Biochemist: The target is a G1 family glutamic endopeptidase from the Terrabacteria group, a protease family named for its catalytic glutamate. The sequence may be only one domain of it. The binder is a nanobody of 116 residues, and both chains are numbered sequentially from their first residue. Target sequence: MTSTGTPFTSITGTWKVPAVSPTKTATYSSNWIGIDGFNNSSLIQTGTESDYYSRSAHYAVWWEILPAAETPITTMTVHPGDVMTASITRGVNSVWTITIADASTGQSSTTTHTYTGPLTSAEWIEEAPTIGGRVATLAHYGSATFDPGTANGITPGFTAADSGAMVQKGIQVSTPSVPDVEADGFNVAYGSTAPSAP
Starting nanobody: QVQLVESGGGLVQPGGRLRLSCAASGFTIRIRTMQWYRQSPGTERELVAAIAARSGGPDYGDSVKGRFTISRDNAKTTVYLEMNSLKPEDTATYYCSAETYMERYWGRGTQVTVSS

Structure prediction before any mutation:
Amino acid sequence: MTSTGTPFTSITGTWKVPAVSPTKTATYSSNWIGIDGFNNSSLIQTGTESDYYSRSAHYAVWWEILPAAETPITTMTVHPGDVMTASITRGVNSVWTITIADASTGQSSTTTHTYTGPLTSAEWIEEAPTIGGRVATLAHYGSATFDPGTANGITPGFTAADSGAMVQKGIQVSTPSVPDVEADGFNVAYGSTAPSAP
Amino acid sequence: QVQLVESGGGLVQPGGRLRLSCAASGFTIRIRTMQWYRQSPGTERELVAAIAARSGGPDYGDSVKGRFTISRDNAKTTVYLEMNSLKPEDTATYYCSAETYMERYWGRGTQVTVSS
């Protein structure tokens, strides 16, 4: 979702942590919300990882401000199926607040950071993250739901033009649904078949 | 139009140095990572080096660790490969690659030949 004139100063998102299936080699996935980073080199984001490596699934919570690496939130333990809520909000003097909460466990984390960026995009992402300077092989996450979300305190008004699919090695491996009726939610599925809207 | 254009290849003696450049243009979605791959005739492409926008260090293929260095300019539109202590085994076509949130793109390649 890209700005036409009004900067993005807040984003909220809600997602269920997907369970990942076993894979022969290490695979990784991330669910996150963020501001910037789509069409520029700044990014402030928070989310969860659902990964498969060392013969087991691994789940984590994190925040990140590029170019620094992600910071794990080790005070939170997340499980597949947990409902996460998160917000990233600009305060005064370029101090931003990142809040991420696990509604299923009652755990949460709130941190503040200085961040300066062009504020030109807001995004809700299921992705293969970068590992060791490369985009990782996408984990088999089945399906993920982002619903509901806001941008600048109001409905984002999702359209089909806001969506993107992921291709790896010539194969579409992640496919979004059309937006829901409220235009504030969508599903995304592993594979080339679009799931139903939430 | 998305383009990746490699330059800096050539003929060099064993033990020599080269610097490859790859210029990216026409991208409307941020490039998340850039890589160098190489391929000799009759072989599969192999990773040489990779670099991402986040810190956390570049990644290198085992055969080039300690000899090659990947770097990126401040605008993040050009990636370089500094190649030192070159060996005949480094003879290959070197390809630039870029990954976005959506997919991977390739350049046309530049030839590096290391011979006595």
């Amino acid at each position: 979702m890209t700005s036409t004139g009004t900067p993005f100063t807040s984003i909220t998102g809600t997602w269920k942590v997907p369970a990942v299936s076993p894979t022969k080699t290490a695979t990784y996935s991330s669910n996150w919300i963020g501001i910037d980073g789509f069409n520029n080199s700044s990014l402030i984001q928070t989310g969860t990882e659902s990964d498969y490596y060392s013969r087991s699934a691994h789940y984590a919570v994190w925040w990140e401000i590029l170019p620094a690496a992600e910071t794990p939130i080790t005070t939170m333990t997340v499980h597949p199926g947990d409902v996460m809520t998160a917000s990233i909000t600009r305060g005064v003097n370029s101090v931003w607040t990142i809040t991420i909460a696990d509604a299923s466990t009652g755990q949460s984390s709130t941190t503040t950071h200085t961040y300066t960026g062009p504020l030109t995009s807001a995004e809700w992402i299921e992705e293969a993250p970068t590992i060791g300077g490369r985009v990782a092989t996408l984990a088999h996450y089945g399906s993920a739901t982002f619903d509901p979300g806001t941008a600048n305190g109001i409905t984002p008004g999702f359209t089909a033009a806001d969506s993107g699919a992921m291709v790896q090695k010539g194969i579409q491996v992640s496919t979004p649904s059309v937006p829901d009726v409220e235009a504030d939610g969508f599903n995304v599925a592993y594979g080339s078949t679009a799931p139903s809207a939430p | 139009q998305v383009q990746l254009v490699e330059s800096g290849g050539g003929l060099v003696q064993p033990g020599g140095r080269l610097r490859l450049s790859c210029a990216a243009s026409g991208f409307t979605i941020r490039i998340r990572t850039m890589q160098w791959y190489r391929q000799s005739p009759g072989t599969e492409r192999e990773l040489v080096a990779a670099i991402a926008a986040r810190s956390g260090g570049p990644d290198y293929g085992d055969s080039v660790k300690g000899r090659f260095t990947i770097s990126r300019d401040n605008a993040k539109t050009t990636v370089y490969l500094e190649m030192n202590s070159l060996k005949p085994e480094d003879t290959a076509t070197y390809y630039c690659s870029a990954e976005t949130y959506m997919e991977r793109y390739w350049g046309r390649g530049t030839q590096v030949t290391v011979s006595s």
How does this design sit before anything is changed?

Structural biologist: All three loops touch the target, in a modelled complex. Everything here, structures and outcomes alike, is computed by a structure prediction model, and no experiment has checked it.

In CDR1, Ile29 rests on target Phe38. Arg30 reaches the backbone of target Gly37 and Asn40 with its side chain, while its own backbone pairs with Phe38. Arg32 forms a salt bridge with target Glu127, and Thr33 lies against target Thr130, Gly133 and Arg134. In CDR2, Ala50 and Ala52 sit on target Gly133, Arg54 forms a salt bridge with target Glu64, and Asp59 forms one with target Arg134. In CDR3, Glu99 meets target Val135, Tyr101 covers target Trp32 and Phe38, and Met102 lies on target Gly164 and pairs through its backbone with Val167.

Biochemist: Start in CDR3, then. What does Met102→Val do?

Structural biologist: This variant is computed to be unfavorable against the starting design, so Met102 stays. Met102 lays its side chain on target Gly164 and hydrogen-bonds through its backbone to Val167. With Val102 the model no longer settles on a dependable placement. The shorter side chain may cover less of this surface, though the contacts can't confirm it.

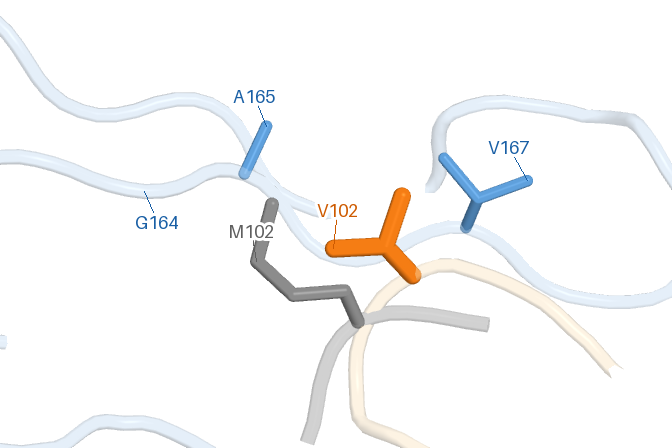
Close-up of Met102→Val, with the old side chain in gray, the new one in orange and target residues Gly164, Ala165 and Val167 in blue. The close-ups each come from a single predicted structure, whose polar contacts are dashed; a bond that most other predictions lack is treated as absent in the text.

Biochemist: Thr33 in CDR1 has target Arg134 nearby. How does Thr33→Glu fare?

Structural biologist: It comes out behind in the prediction, and Thr33 is kept. Thr33 touches target Thr130, Gly133 and Arg134, whereas Glu33 leaves the complex without a trustworthy pose. An acid beside an arginine sounds attractive, so charge doesn't explain the loss. The larger side chain may simply be too big for the space.

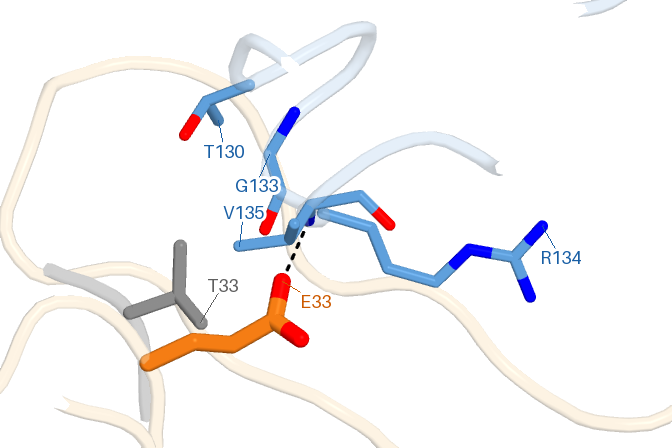
Close-up of Thr33→Glu, with target residues Thr130, Gly133, Arg134 and Val135.

Biochemist: Glu99 in CDR3 lies against a valine. What about Glu99→Leu?

Structural biologist: The substitution is predicted to destabilize the complex, so the starting design remains the running best. The Glu99 side chain packs on target Val135 and also hydrogen-bonds to that residue's backbone. Leu99 might have suited the valine, but no reliable arrangement emerges. A likely reason is that leucine can't replace the hydrogen bond.

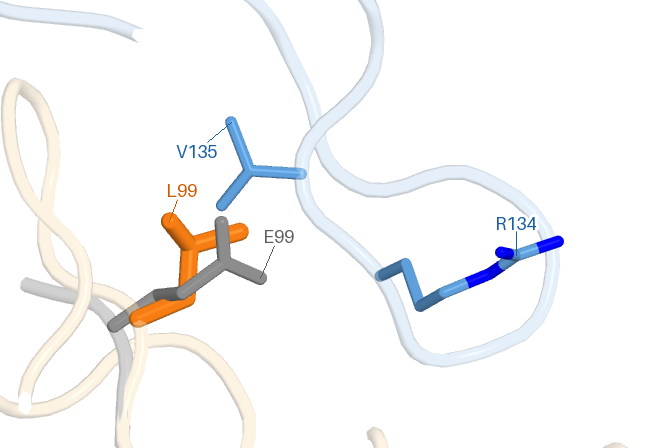
Close-up of Glu99→Leu, the variant laid onto the earlier design's pose, with target residues Arg134 and Val135.

Biochemist: Gln35 sits at the end of CDR1, facing target Gly133 and Arg134. Does Gln35→Asp help?

Structural biologist: No, it is predicted to be damaging, and Gln35 stays. The glutamine makes only faint contact with those two target residues, and with Asp35 the predicted interface becomes uncertain. Opposite charge near Arg134 evidently isn't enough; the shorter side chain may reach less well.

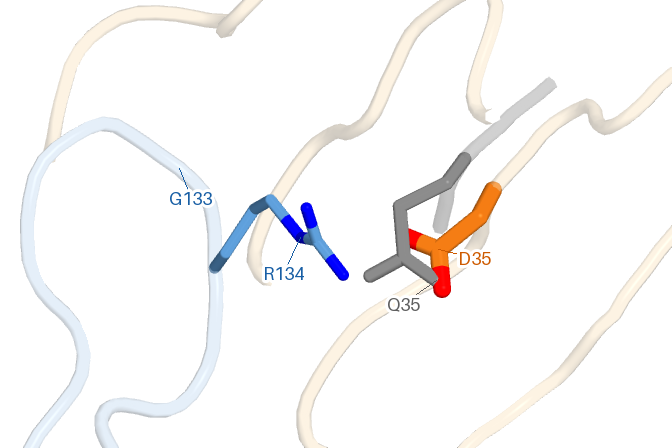
Close-up of Gln35→Asp, with target residues Gly133 and Arg134.

Biochemist: Now Arg32, the CDR1 residue paired with target Glu127. What happens with Arg32→Asn?

Structural biologist: This variant ranks below the running best, which keeps Arg32; the change is computed to be unfavorable. The arginine side chain holds a salt bridge with Glu127, hydrogen-bonds to the backbone of target Ala128 and packs on Thr130. Asn32 is polar but uncharged, so it can't form that salt bridge, and the model loses confidence in the pose.

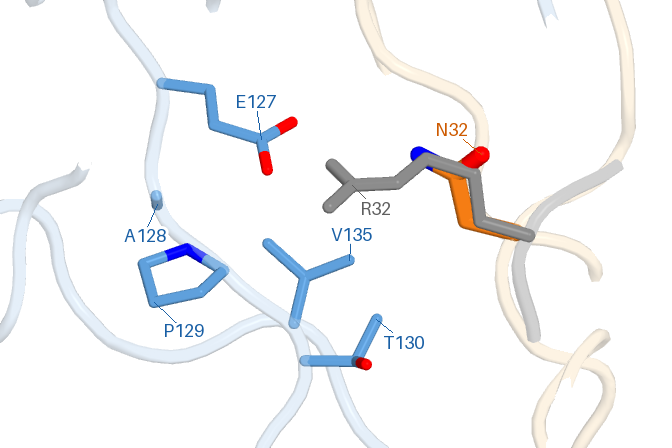
Close-up of Arg32→Asn, the variant laid onto the earlier design's pose, with target residues Glu127, Ala128, Pro129, Thr130 and Val135.

Biochemist: In CDR2, Ala52 rests on target Gly133. Could an aromatic ring do more there, as in Ala52→Tyr?

Structural biologist: The prediction puts it behind, and Ala52 is retained. The small alanine lies directly on Gly133. Tyr52 gives no well-defined pose, perhaps because its bulk doesn't fit where the two chains already run close.

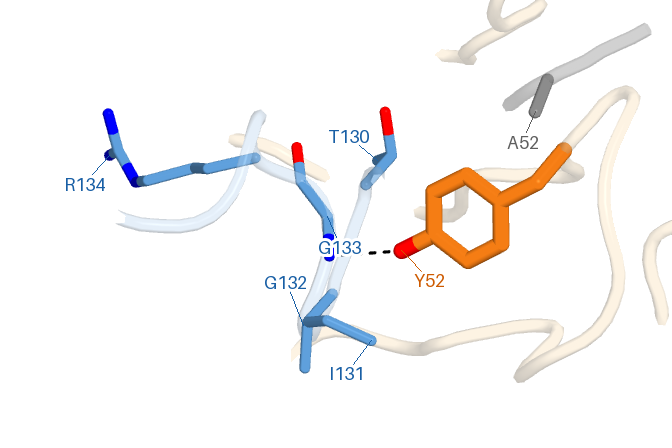
Close-up of Ala52→Tyr, with target residues Thr130, Ile131, Gly132, Gly133 and Arg134.

Biochemist: Back to position 32. What if the side chain is removed altogether, with Arg32→Gly?

Structural biologist: That is predicted to be damaging too, so Arg32 stays in place. Glycine has no side chain to meet Glu127, Ala128 or Thr130 on the target, and the predicted placement can't be relied on. The loss of positive charge opposite Glu127 is the probable cause, as it may be for asparagine.

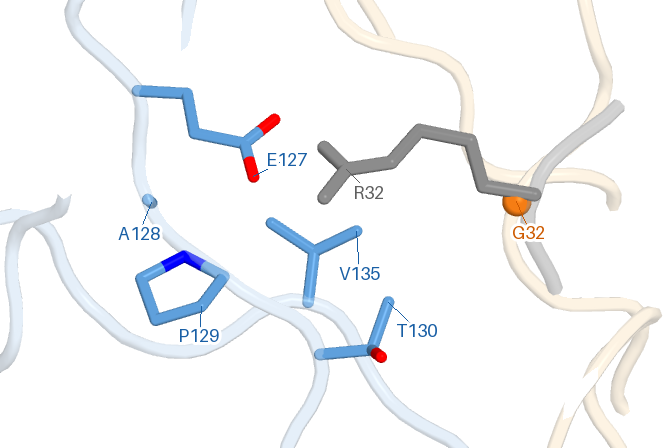
Close-up of Arg32→Gly, the variant laid onto the earlier design's pose, with target residues Glu127, Ala128, Pro129, Thr130 and Val135.

Biochemist: And a small, neutral side chain at position 99, Glu99→Ala?

Structural biologist: The variant comes out worse than the running best, and Glu99 remains. Alanine, like leucine, can't supply the side-chain hydrogen bond to the backbone of target Val135, and again no firm pose results. With both a large and a small nonpolar residue failing, lost polarity is a more plausible reason than size.

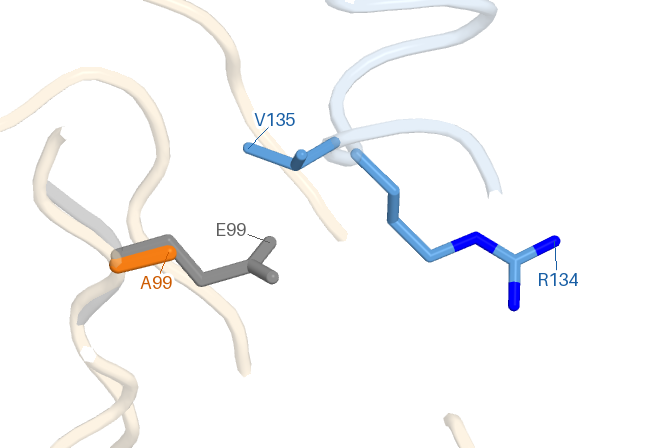
Close-up of Glu99→Ala, the variant laid onto the earlier design's pose, with target residues Arg134 and Val135.

Biochemist: Return to position 33 with a smaller residue that keeps the hydroxyl. How does Thr33→Ser do?

Structural biologist: It is predicted to be advantageous and becomes the running best. Thr33 packs on target Thr130, Gly133 and Arg134. Ser33 gives up that packing, but its side chain hydrogen-bonds to the backbone of Gly133, and neighboring Ala52 now also packs on Thr130. A compact polar group seems to suit this spot, which fits the failure of the larger glutamate.

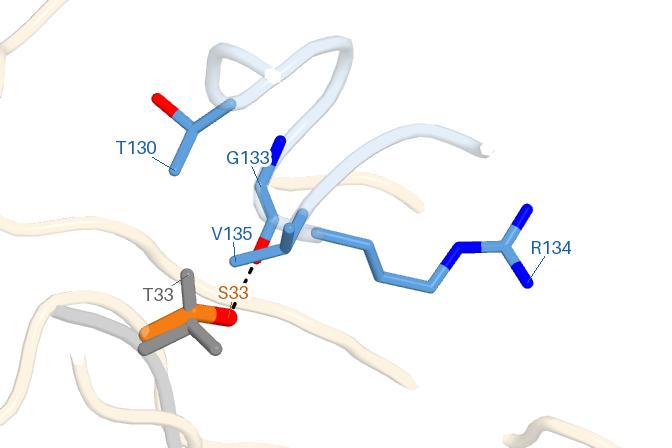
Close-up of Thr33→Ser, with target residues Thr130, Gly133, Arg134 and Val135.

Biochemist: With Ser33 carried forward, take position 35 again. What does Gln35→Tyr do?

Structural biologist: This one comes out ahead in the prediction, so Tyr35 joins Ser33 in the running best. Gln35 packs on target Arg134; Tyr35 keeps that contact and adds a side-chain hydrogen bond to the backbone of target Val135. Elsewhere, Arg32 now packs on Val135 and the backbone of Ala52 pairs with Gly133, while Arg30, Leu47 and Asp59 each lose a packing contact. A longer side chain that is both aromatic and polar probably makes better use of this surface.

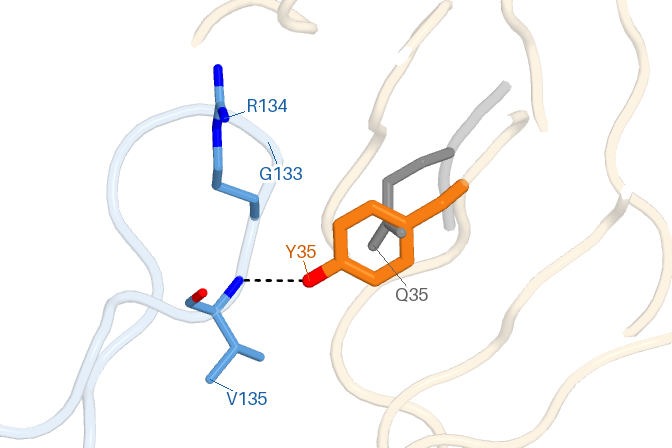
Close-up of Gln35→Tyr, with target residues Gly133, Arg134 and Val135.

Biochemist: Arg104, late in CDR3, has no steady contact with the target. Is there anything to gain from Arg104→Glu?

Structural biologist: There is: the substitution is computed to be favorable, and Glu104 is carried forward. The visible change is small. Glu104 only grazes target Lys169, and Met102 loses its packing on target Ala165. Replacing a positive charge with a negative one near a lysine may help, but such slight contact leaves the reason uncertain.

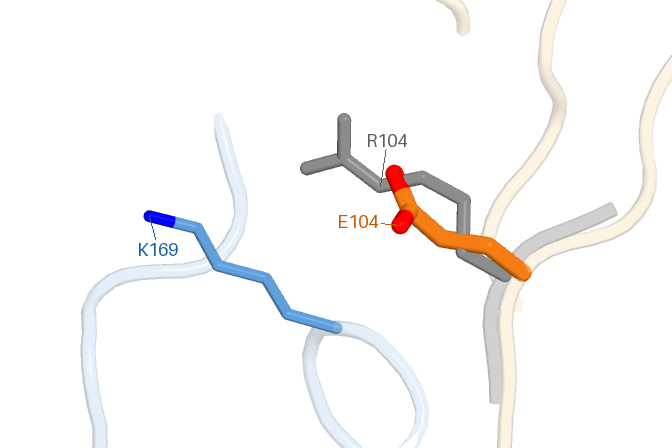
Close-up of Arg104→Glu, with target residue Lys169.

Biochemist: Gly57 in CDR2 pairs through its backbone with target Gly133. What follows from Gly57→Leu?

Structural biologist: It is predicted to destabilize the complex relative to the running best, so Gly57 stays. Leu57 packs on target Gly132, but the backbone hydrogen bond with Gly133 goes. Ser55 loses both its backbone and side-chain hydrogen bonds to target Pro67, and Met102 loses its backbone pairing with Val167. The added bulk probably disturbs a close approach between the chains.

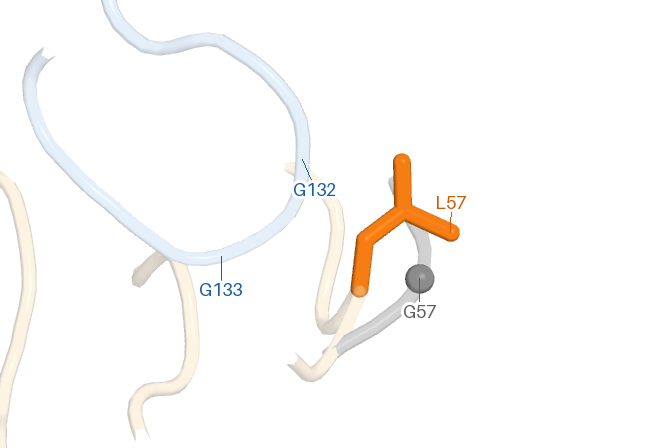
Close-up of Gly57→Leu, with target residues Gly132 and Gly133.

Biochemist: Arg54, also in CDR2, has a salt bridge with target Glu64 and a side-chain hydrogen bond to the backbone of target Thr130. What if both go, with Arg54→Pro?

Structural biologist: The variant is predicted to outrank the running best, and Pro54 is advantageous enough to be kept. In place of those polar contacts, it packs on target Leu66 and Pro67. Gly57 shifts its backbone pairing from Gly133 to Gly132, and Ser55 loses its backbone hydrogen bond with Pro67. The likely reason is that a nonpolar side chain suits this nonpolar patch, and that the salt bridge was worth less than it looks.

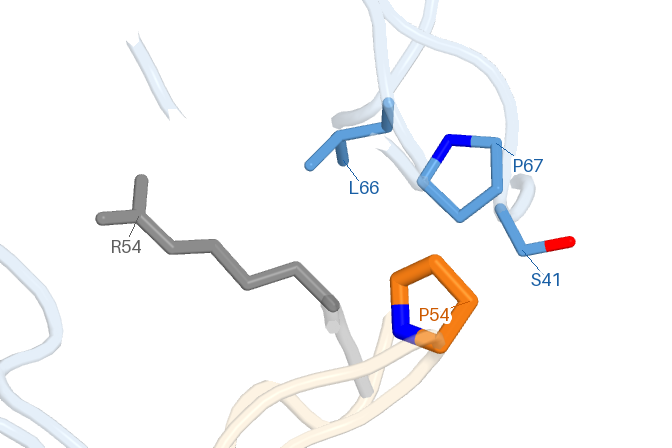
Close-up of Arg54→Pro, the old binder laid onto the new pose, with target residues Ser41, Leu66 and Pro67.

Biochemist: The running best now carries Ser33, Tyr35, Pro54 and Glu104. Does it still need Arg32? Try Arg32→Ala.

Structural biologist: It apparently does, since the substitution is computed to be strongly unfavorable, and Arg32 stays. In this background the arginine keeps its salt bridge with target Glu127 and its side-chain hydrogen bond to the backbone of Ala128, and it packs on Val135. Small, neutral Ala32 can't restore the charge pairing, and the predicted pose falls apart.

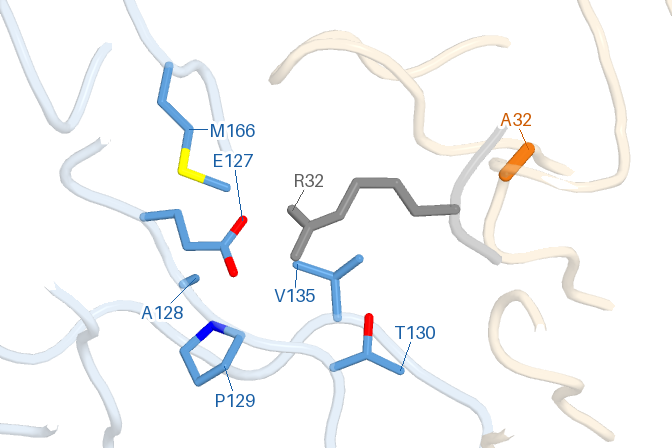
Close-up of Arg32→Ala, the variant laid onto the earlier design's pose, with target residues Glu127, Ala128, Pro129, Thr130, Val135 and Met166.

Biochemist: Arg32→Asn was tried on the starting design. Is it any better tolerated in this background?

Structural biologist: It is not; it is predicted to be severely damaging, and Arg32 is retained. The same target contacts, to Glu127, Ala128 and Val135, are at stake, and with Asn32 the model can't place the binder with confidence. A polar side chain without the positive charge still appears insufficient.

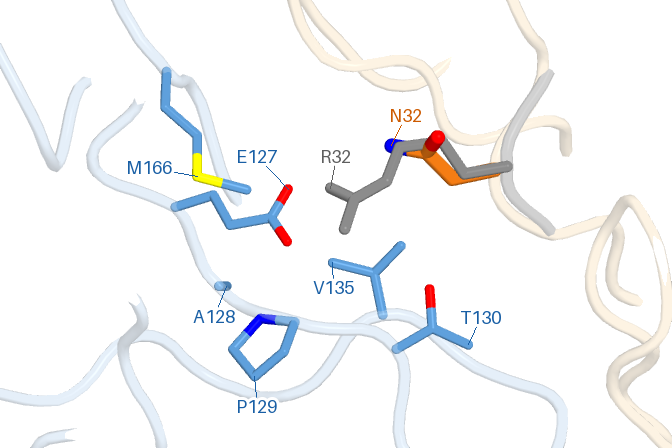
Close-up of Arg32→Asn in the later background, the variant laid onto the earlier design's pose, with target residues Glu127, Ala128, Pro129, Thr130, Val135 and Met166.

Biochemist: Gly57 now pairs with target Gly132 instead of Gly133. Does that make room for Gly57→Leu?

Structural biologist: The variant falls far behind the running best in the prediction, so the glycine stays. Leu57 packs on Gly132 but loses the backbone hydrogen bond to it, and Ser55 loses its side-chain hydrogen bond to the backbone of target Pro67. Ala50 gains packing on target Arg134, which doesn't make up for this. As before, leucine's size is the probable problem.

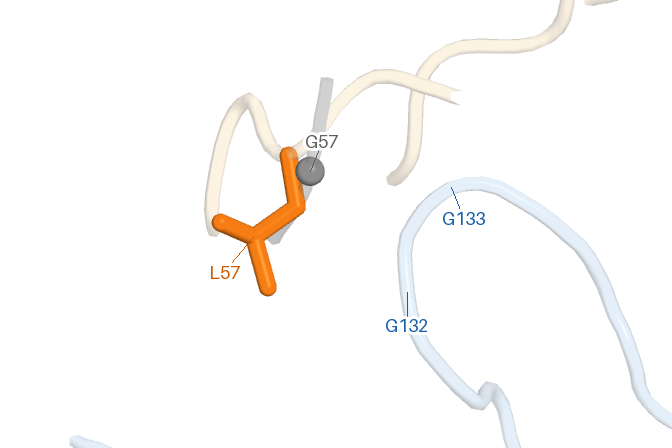
Close-up of Gly57→Leu in the later background, with target residues Gly132 and Gly133.

Biochemist: Is proline itself needed at position 54, or will any small nonpolar residue serve? Consider Pro54→Ala.

Structural biologist: Alanine is predicted to destabilize the complex by a wide margin, and Pro54 stays. Ala54 still touches target Leu66 but no longer Pro67. Other contacts fade as well: Arg30 on Ser41, the backbone pairing of Ile51 with Gly133, and the Asp59 side-chain hydrogen bond to the backbone of Gly133. The smaller side chain may offer too little nonpolar surface.

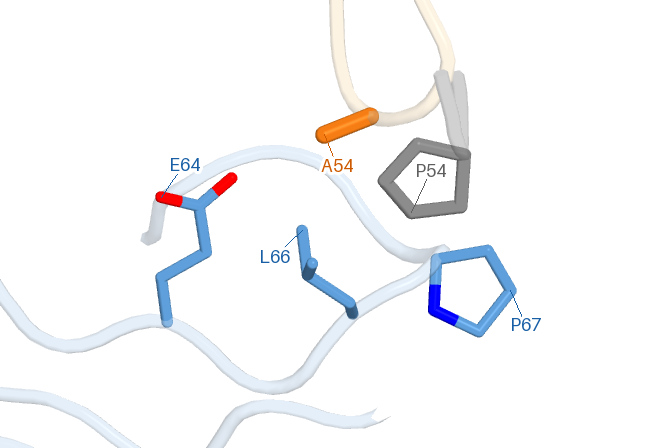
Close-up of Pro54→Ala, the old binder laid onto the new pose, with target residues Glu64, Leu66 and Pro67.

Biochemist: Gly56, at the tip of CDR2, only skims target Gly132 and Gly133. Could Gly56→Glu find a partner?

Structural biologist: It finds one, yet it is computed to be highly unfavorable, and Gly56 is kept. The Glu56 side chain hydrogen-bonds to target Thr130 and packs on it, and Ser55 gains packing on target Ala68. Against that, Ala50 loses its packing on Gly133, and Ile51 and Ala52 both lose their backbone hydrogen bonds with it. A large charged residue here probably costs the neighboring strand more than its new contact returns.

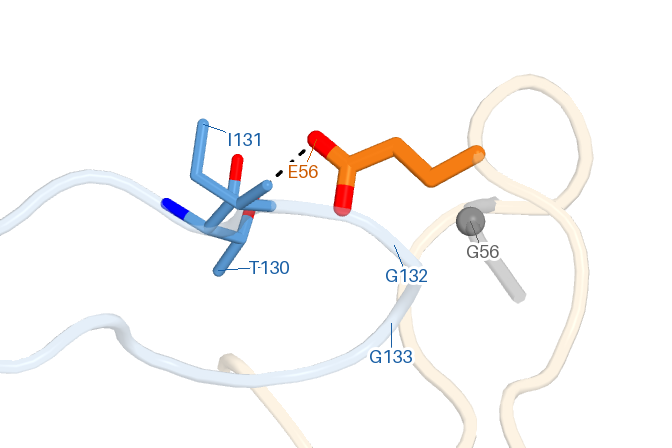
Close-up of Gly56→Glu, with target residues Thr130, Ile131, Gly132 and Gly133.

Biochemist: Which design stands as the overall best?

Structural biologist: The one carrying Thr33→Ser, Gln35→Tyr, Arg104→Glu and Arg54→Pro. It is predicted to rank far ahead of the starting design, though whether it truly binds is unknown. Its sequence: QVQLVESGGGLVQPGGRLRLSCAASGFTIRIRSMYWYRQSPGTERELVAAIAAPSGGPDYGDSVKGRFTISRDNAKTTVYLEMNSLKPEDTATYYCSAETYMEEYWGRGTQVTVSS

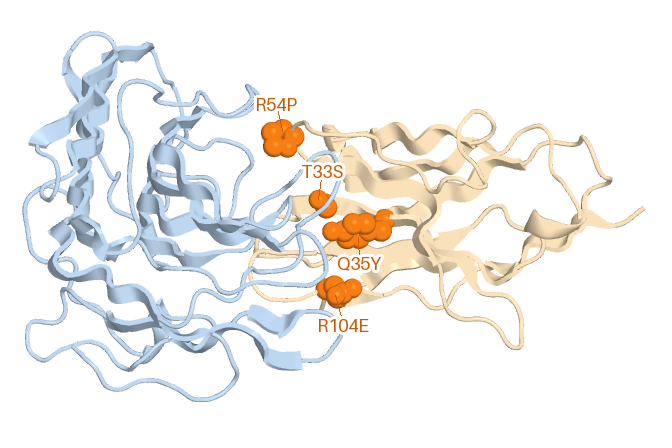
The whole final complex, with the target in pale blue, the binder in pale orange and the side chains that differ from the start as orange spheres.

Biochemist: What, then, does this target want from a binder?

Structural biologist: The predictions favor a positive charge at position 32, facing target Glu127. Asparagine and glycine fail there in the starting design, and alanine and asparagine fail by more in the later one.

Around target Gly133, they favor small residues and close backbone pairing. Serine does better than threonine at 33, glutamate fails there, and tyrosine fails at 52. Glycine is preferred at 56 and 57, where a new side-chain contact doesn't repay lost backbone hydrogen bonds. Position 35 is different: tyrosine, which reaches both Arg134 and Val135, is favored over glutamine, and aspartate is not.

Beside target Leu66 and Pro67, position 54 favors proline over arginine, and alanine is a poor substitute for proline. In CDR3, glutamate is favored at 99 over leucine or alanine, although in the final pose only its packing on Val135 remains clear, so the role of its hydrogen bond is unsettled. Methionine is favored over valine at 102, and glutamate over arginine at 104, near Lys169, for reasons the contacts leave open.

What to avoid, then, is bulk against the Gly132 and Gly133 stretch, loss of the charge facing Glu127, and the assumption that any added salt bridge or hydrogen bond is a gain.